Scientist: A tryptophan juts from the first helix of our target, a helicase from Endozoicomonas. The target sequence is: MKFRMLLWILGQMMKRASKKSAAFQKTLKDQNLTFQLSSKDGVARHFVVKDEKVYPKSGTTSEPTFELSFSSAKKGFEILTAKKSQVAFMKGVQEKDIIASGDLSKIMWFQSMTAAMKR

The binder is a nanobody, numbered sequentially along its chain, and starts as: DVQLVESGGGLVNPGGSLRLSCAASGRTLSTDIMGWFRQAPGKEREFVVAIFPNGDTFDAVSLEGRFTISRDNAKNTVYLQINSLRPEDTAVYYCASLREDDDDDDDLLAWFAYWGQGTLVTVSS

How do they meet?

Colleague: The binder's CDR3 surrounds that tryptophan, W8, and nearby M1, R4 and M5. CDR1 meets target K2, while CDR2 covers target I9 through R16, plus F77 and T81. All structures and binding changes here come from a model's assessment of each variant's interface, not from measurement.

Scientist: What happens with D56L and F58Y in CDR2?

Colleague: Binder D56 has no stable partner, while F58 lies against target I9, Q12, M13 and R16. The pair is predicted to be beneficial and becomes the template. L56 reaches target M13, and Y58 keeps the ring's contacts and adds W8. Extra nonpolar coverage probably helps, though either substitution could be responsible.

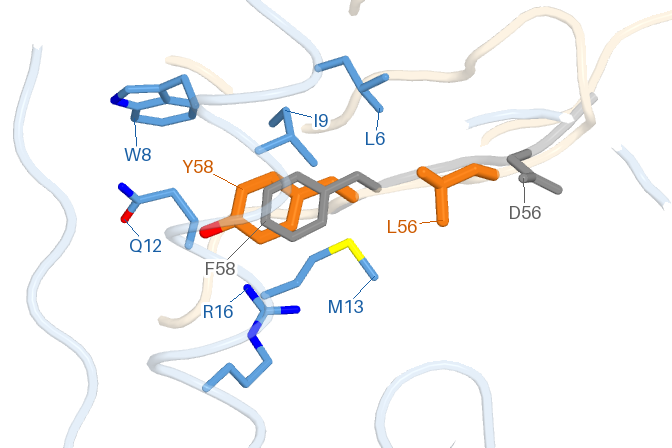
F58Y and D56L are shown with old side chains in gray, new ones in orange, and target L6, W8, I9, Q12, M13 and R16 in blue. Each close-up shows one of several predicted models, with close polar atoms joined by dashes; a bond that most other predictions lack is treated as absent in the text.

Scientist: And D104E with W111F in CDR3?

Colleague: Binder D104 grazes target R4, and W111 rests on M1, R4, M5 and W8. This variant ranks far lower. E104 still only brushes R4, while F111 loses W8, suggesting that the smaller ring fills this space poorly.

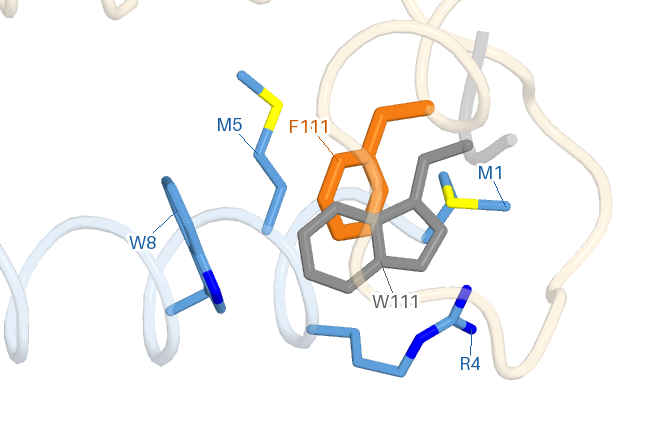
W111F is shown beside target M1, R4, M5 and W8.

Scientist: What about R99M and D106A?

Colleague: In CDR3, R99 leans on target M1, and D106 forms a salt bridge with target R45. The substitutions are expected to reduce affinity. M99 hardly reaches M1, and A106 has no lasting contact. Losing the charge pair is a plausible cause.

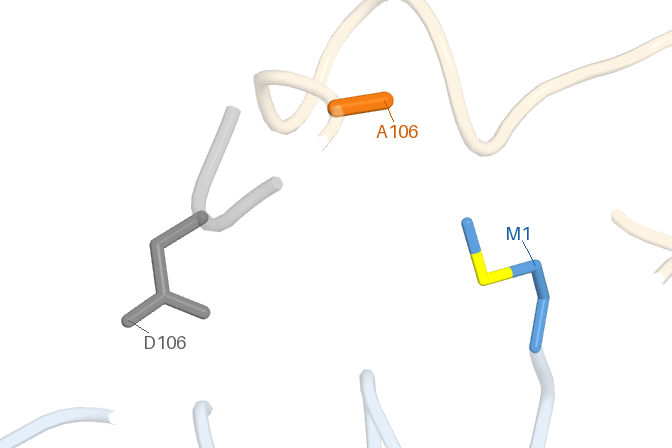
D106A is shown with target M1, the old binder overlaid on the new pose.

Scientist: How do N54F and D59S fare?

Colleague: In CDR2, N54 hydrogen-bonds to the backbone of target T81, and D59 holds target R16 through a salt bridge and a backbone hydrogen bond. The variant ranks lower. F54 merely skims target F77, and S59 lets go of R16, so the added ring apparently cannot repay the lost polar bonds.

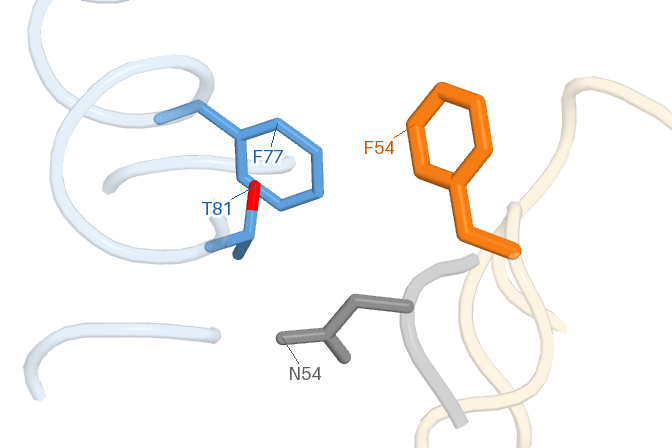
N54F appears with target F77 and T81.

Scientist: What of I33E with D103S?

Colleague: I33 in CDR1 sits against target K2, M5 and F77, and D103 in CDR3 makes a backbone hydrogen bond to target R4. The pair is predicted to be deleterious. E33 retains only K2, and S103 disengages. A carboxylate probably suits the greasy M5 and F77 surface badly.

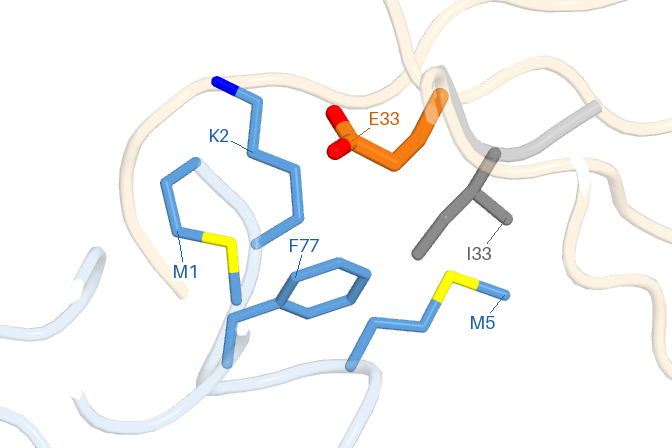
I33E is drawn with target M1, K2, M5 and F77.

Scientist: Suppose D104E, D107E and W111F come together?

Colleague: In CDR3, D104 brushes target R4, D107 has no regular partner, and W111 covers M1, R4, M5 and W8. The combination is predicted to diminish binding. Neither glutamate engages, and F111 keeps the tryptophan's partners, so these contacts explain little. Binder L108 does lose target M5, as in the earlier W111F variant, hinting at a shifted loop.

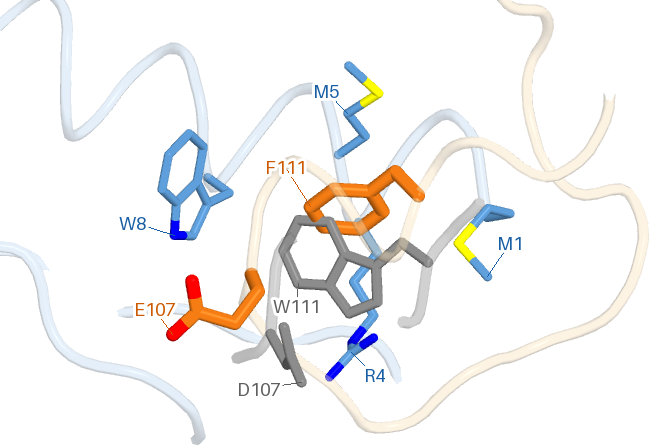
W111F and D107E appear with target M1, R4, M5 and W8.

Scientist: And L56W with F112Y?

Colleague: L56 in CDR2 touches target M13, and F112 in CDR3 touches target M5. This variant ranks lower. Y112 keeps M5, but W56 leaves M13 for L6 and T81, while binder P53 and N54 lose their packing against F77 and T81, respectively. The bulky indole may crowd its own loop.

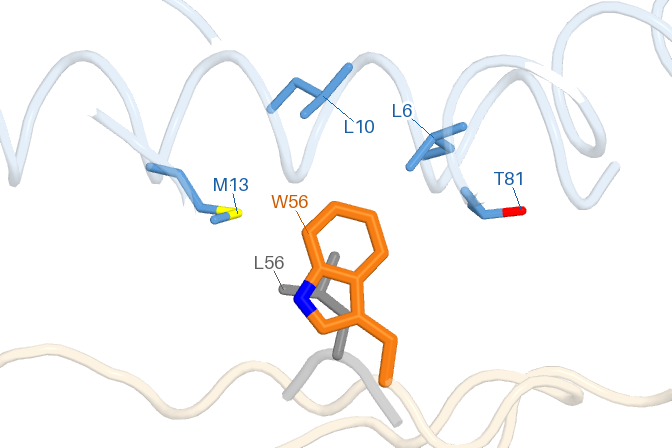
L56W is shown among target L6, L10, M13 and T81.

Scientist: What do F52L, L98P and D104E do?

Colleague: F52 in CDR2 contacts target L6, I9 and F77. In CDR3, L98 meets target M1 and K2, and D104 grazes R4. The trio is expected to enhance affinity greatly and becomes the template. L52 keeps L6 and I9, P98 moves onto M5, and E104 stays marginal. Binder D32 gains a salt bridge to K2, P53 reaches T81, and N54 now bonds to T81 backbone to backbone, although T31 and I33 release K2. A smaller side chain and a stiffer CDR3 may reseat the loops, but no substitution can be credited alone.

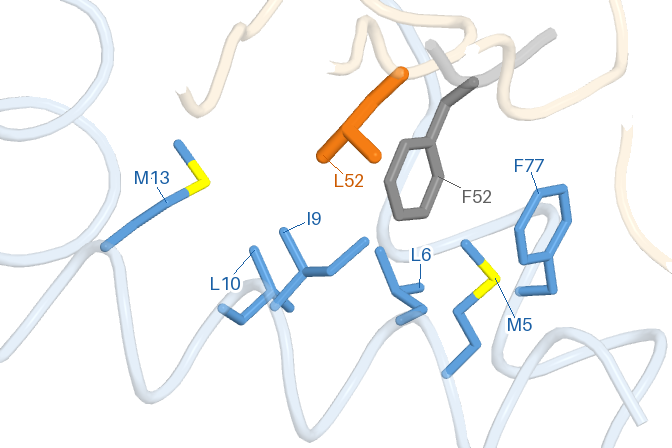
F52L is drawn with target M5, L6, I9, L10, M13 and F77.

Scientist: How about Y58G and E104K?

Colleague: Binder Y58 spans target I9, Q12, M13 and R16, while E104 skims R4. The pair is predicted to be strongly deleterious. G58 scarcely reaches I9 and M13, and binder N54 and D59 lose their backbone hydrogen bonds. Removing the ring likely unsettles CDR2, and K104 may also be repelled by target R4.

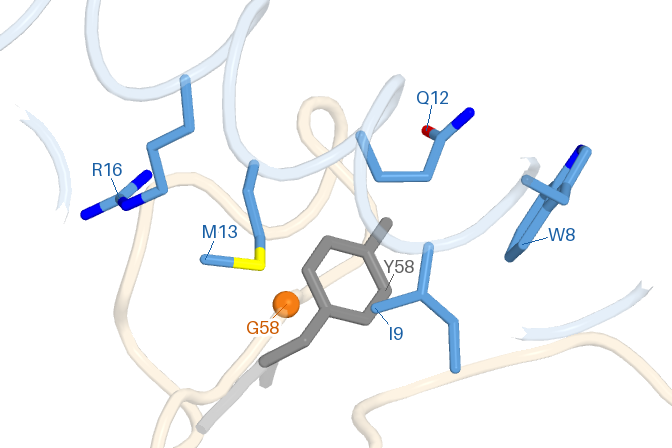
Y58G appears with target W8, I9, Q12, M13 and R16.

Scientist: And I33V with Y58D?

Colleague: Binder I33 touches target M5, I9 and F77, and Y58 covers that same stretch of helix. The variant ranks much lower. V33 loses I9, and D58 keeps M13 and forms a salt bridge with R16 but gives up I9 and Q12. A new charge pair seems a poor trade for nonpolar coverage.

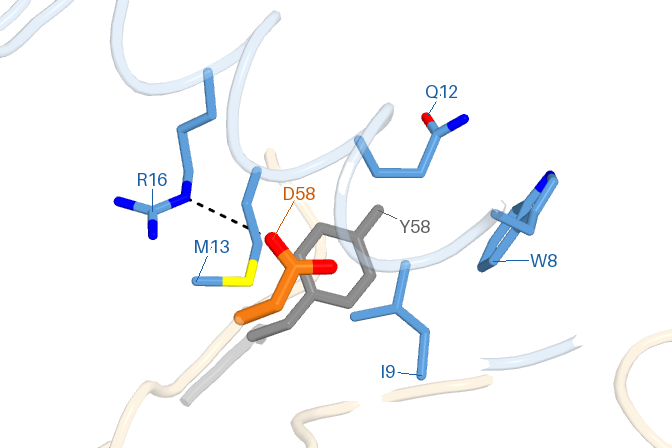
Y58D is shown against target W8, I9, Q12, M13 and R16.

Scientist: What comes of R99G and D103V?

Colleague: In CDR3, R99 now only grazes target M1, and D103 has its backbone hydrogen bond to target R4. The pair is predicted to boost binding and joins the template. G99 and V103 just brush those same partners, so the contacts don't explain the gain.

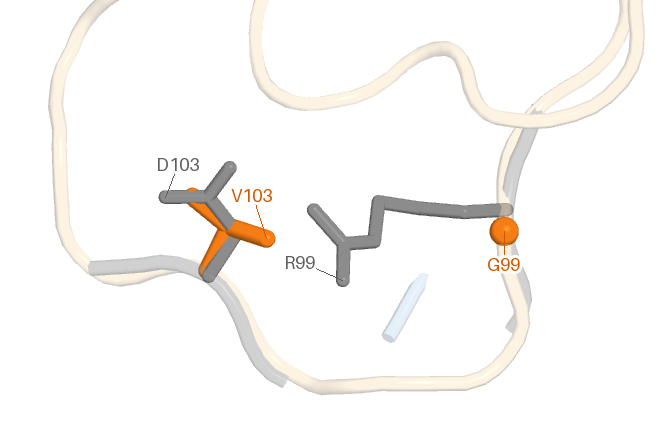
D103V and R99G are shown with no target residue near enough to draw.

Scientist: What about Y58R, D59N and D106R?

Colleague: Binder Y58 lies along the helix, D59 pairs with target R16, and D106 meets target W8 and R45. This variant ranks far lower. Its placement is too uncertain for the new contacts to be described. Plausibly, removing acids and adding arginines near R16 and R45 turns attraction into repulsion.

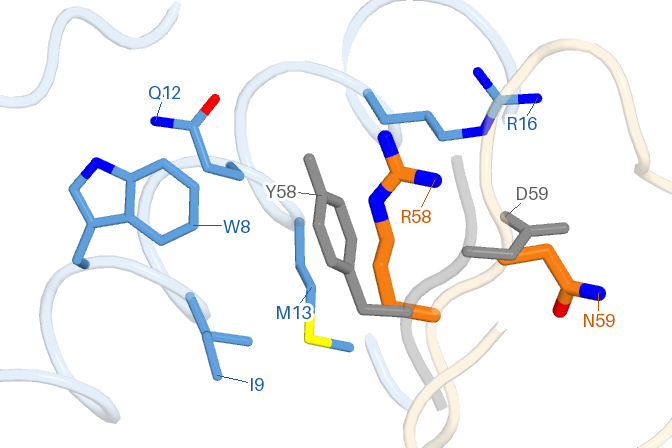
Y58R and D59N are drawn with target W8, I9, Q12, M13 and R16.

Scientist: And P98I, D105S and W111F, all in CDR3?

Colleague: P98 rests on target K2 and M5, D105 has no consistent contact, and W111 lies against M5 and W8. The set is expected to reduce affinity sharply. I98 keeps proline's partners, S105 skims W8, and F111 trades W8 for M1 and R4. Every variant carrying W111F ranks lower, which casts suspicion on it, though it never occurs alone and lost proline rigidity could matter here.

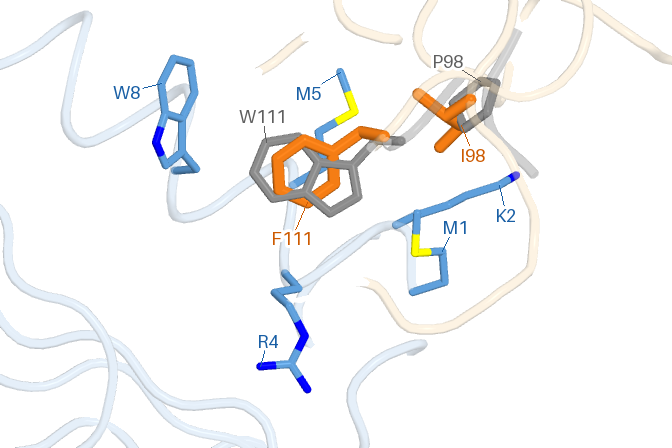
W111F and P98I appear with target M1, K2, R4, M5 and W8.

Scientist: How do D32N and L56I compare with the template?

Colleague: D32 in CDR1 forms a salt bridge with target K2, and L56 in CDR2 touches target M13 and K118. The pair is predicted to diminish binding. I56 keeps both partners, whereas N32 offers K2 only a hydrogen bond. The missing charge is the likelier cause, although isoleucine's branching may contribute.

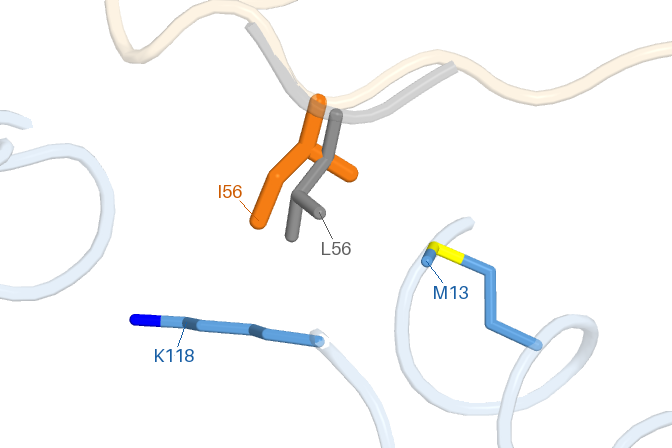
L56I is shown beside target M13 and K118.

Scientist: And D105T with L108I?

Colleague: In CDR3, D105 lacks a steady partner, and L108 sits on target W8 and I9. The pair is predicted to be neutral, so the template stays. T105 grazes W8, I108 keeps W8 alone, and binder D106 exchanges its W8 packing and R45 salt bridge for a hydrogen bond to W8. These changes may roughly cancel.

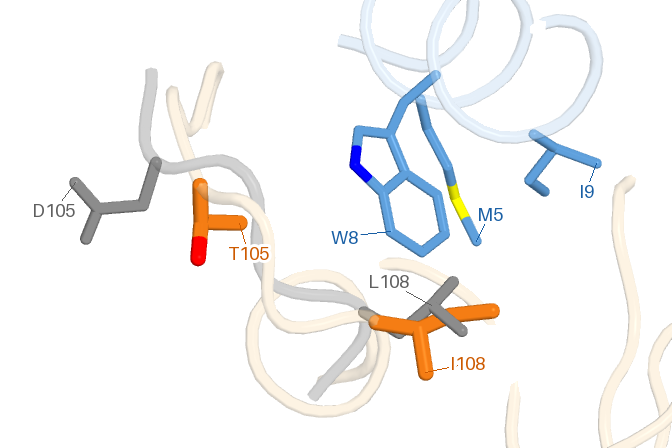
L108I and D105T are drawn with target M5, W8 and I9.

Scientist: Which design ranks highest overall?

Colleague: The one carrying F52L, D56L, F58Y, L98P, R99G, D103V and D104E. It ranks far above the start, with a confidently predicted interface, and reads: DVQLVESGGGLVNPGGSLRLSCAASGRTLSTDIMGWFRQAPGKEREFVVAILPNGLTYDAVSLEGRFTISRDNAKNTVYLQINSLRPEDTAVYYCASPGEDDVEDDDLLAWFAYWGQGTLVTVSS

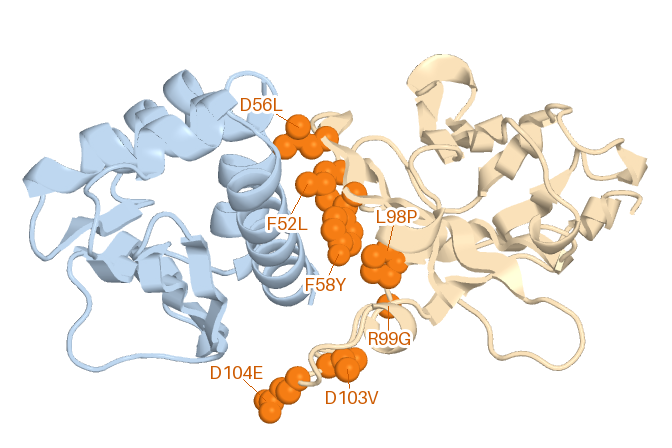
The whole final complex shows the target in pale blue and the binder in pale orange, with side chains that differ from the start as orange spheres.

Scientist: So what does this target want from a binder?

Colleague: The predictions favor nonpolar coverage of its first helix: an aromatic ring at binder position 58, tryptophan at 111, and aliphatic side chains at 33, 52, 56 and 108, alongside proline at 98. Around that core, they favor acids facing the target's bases, notably binder D32 opposite K2 and D59 opposite R16. Binder D106 also looks worth keeping, though its bridge to target R45 appears replaceable, while positions 103 and 105 need not be acidic.

Because the substitutions come in groups, these preferences are inferences. The predictions argue against shrinking the rings at 58 and 111, putting charge at 33 or 58, adding bulky aromatics at 54 or 56, and placing positive side chains near the target's arginines.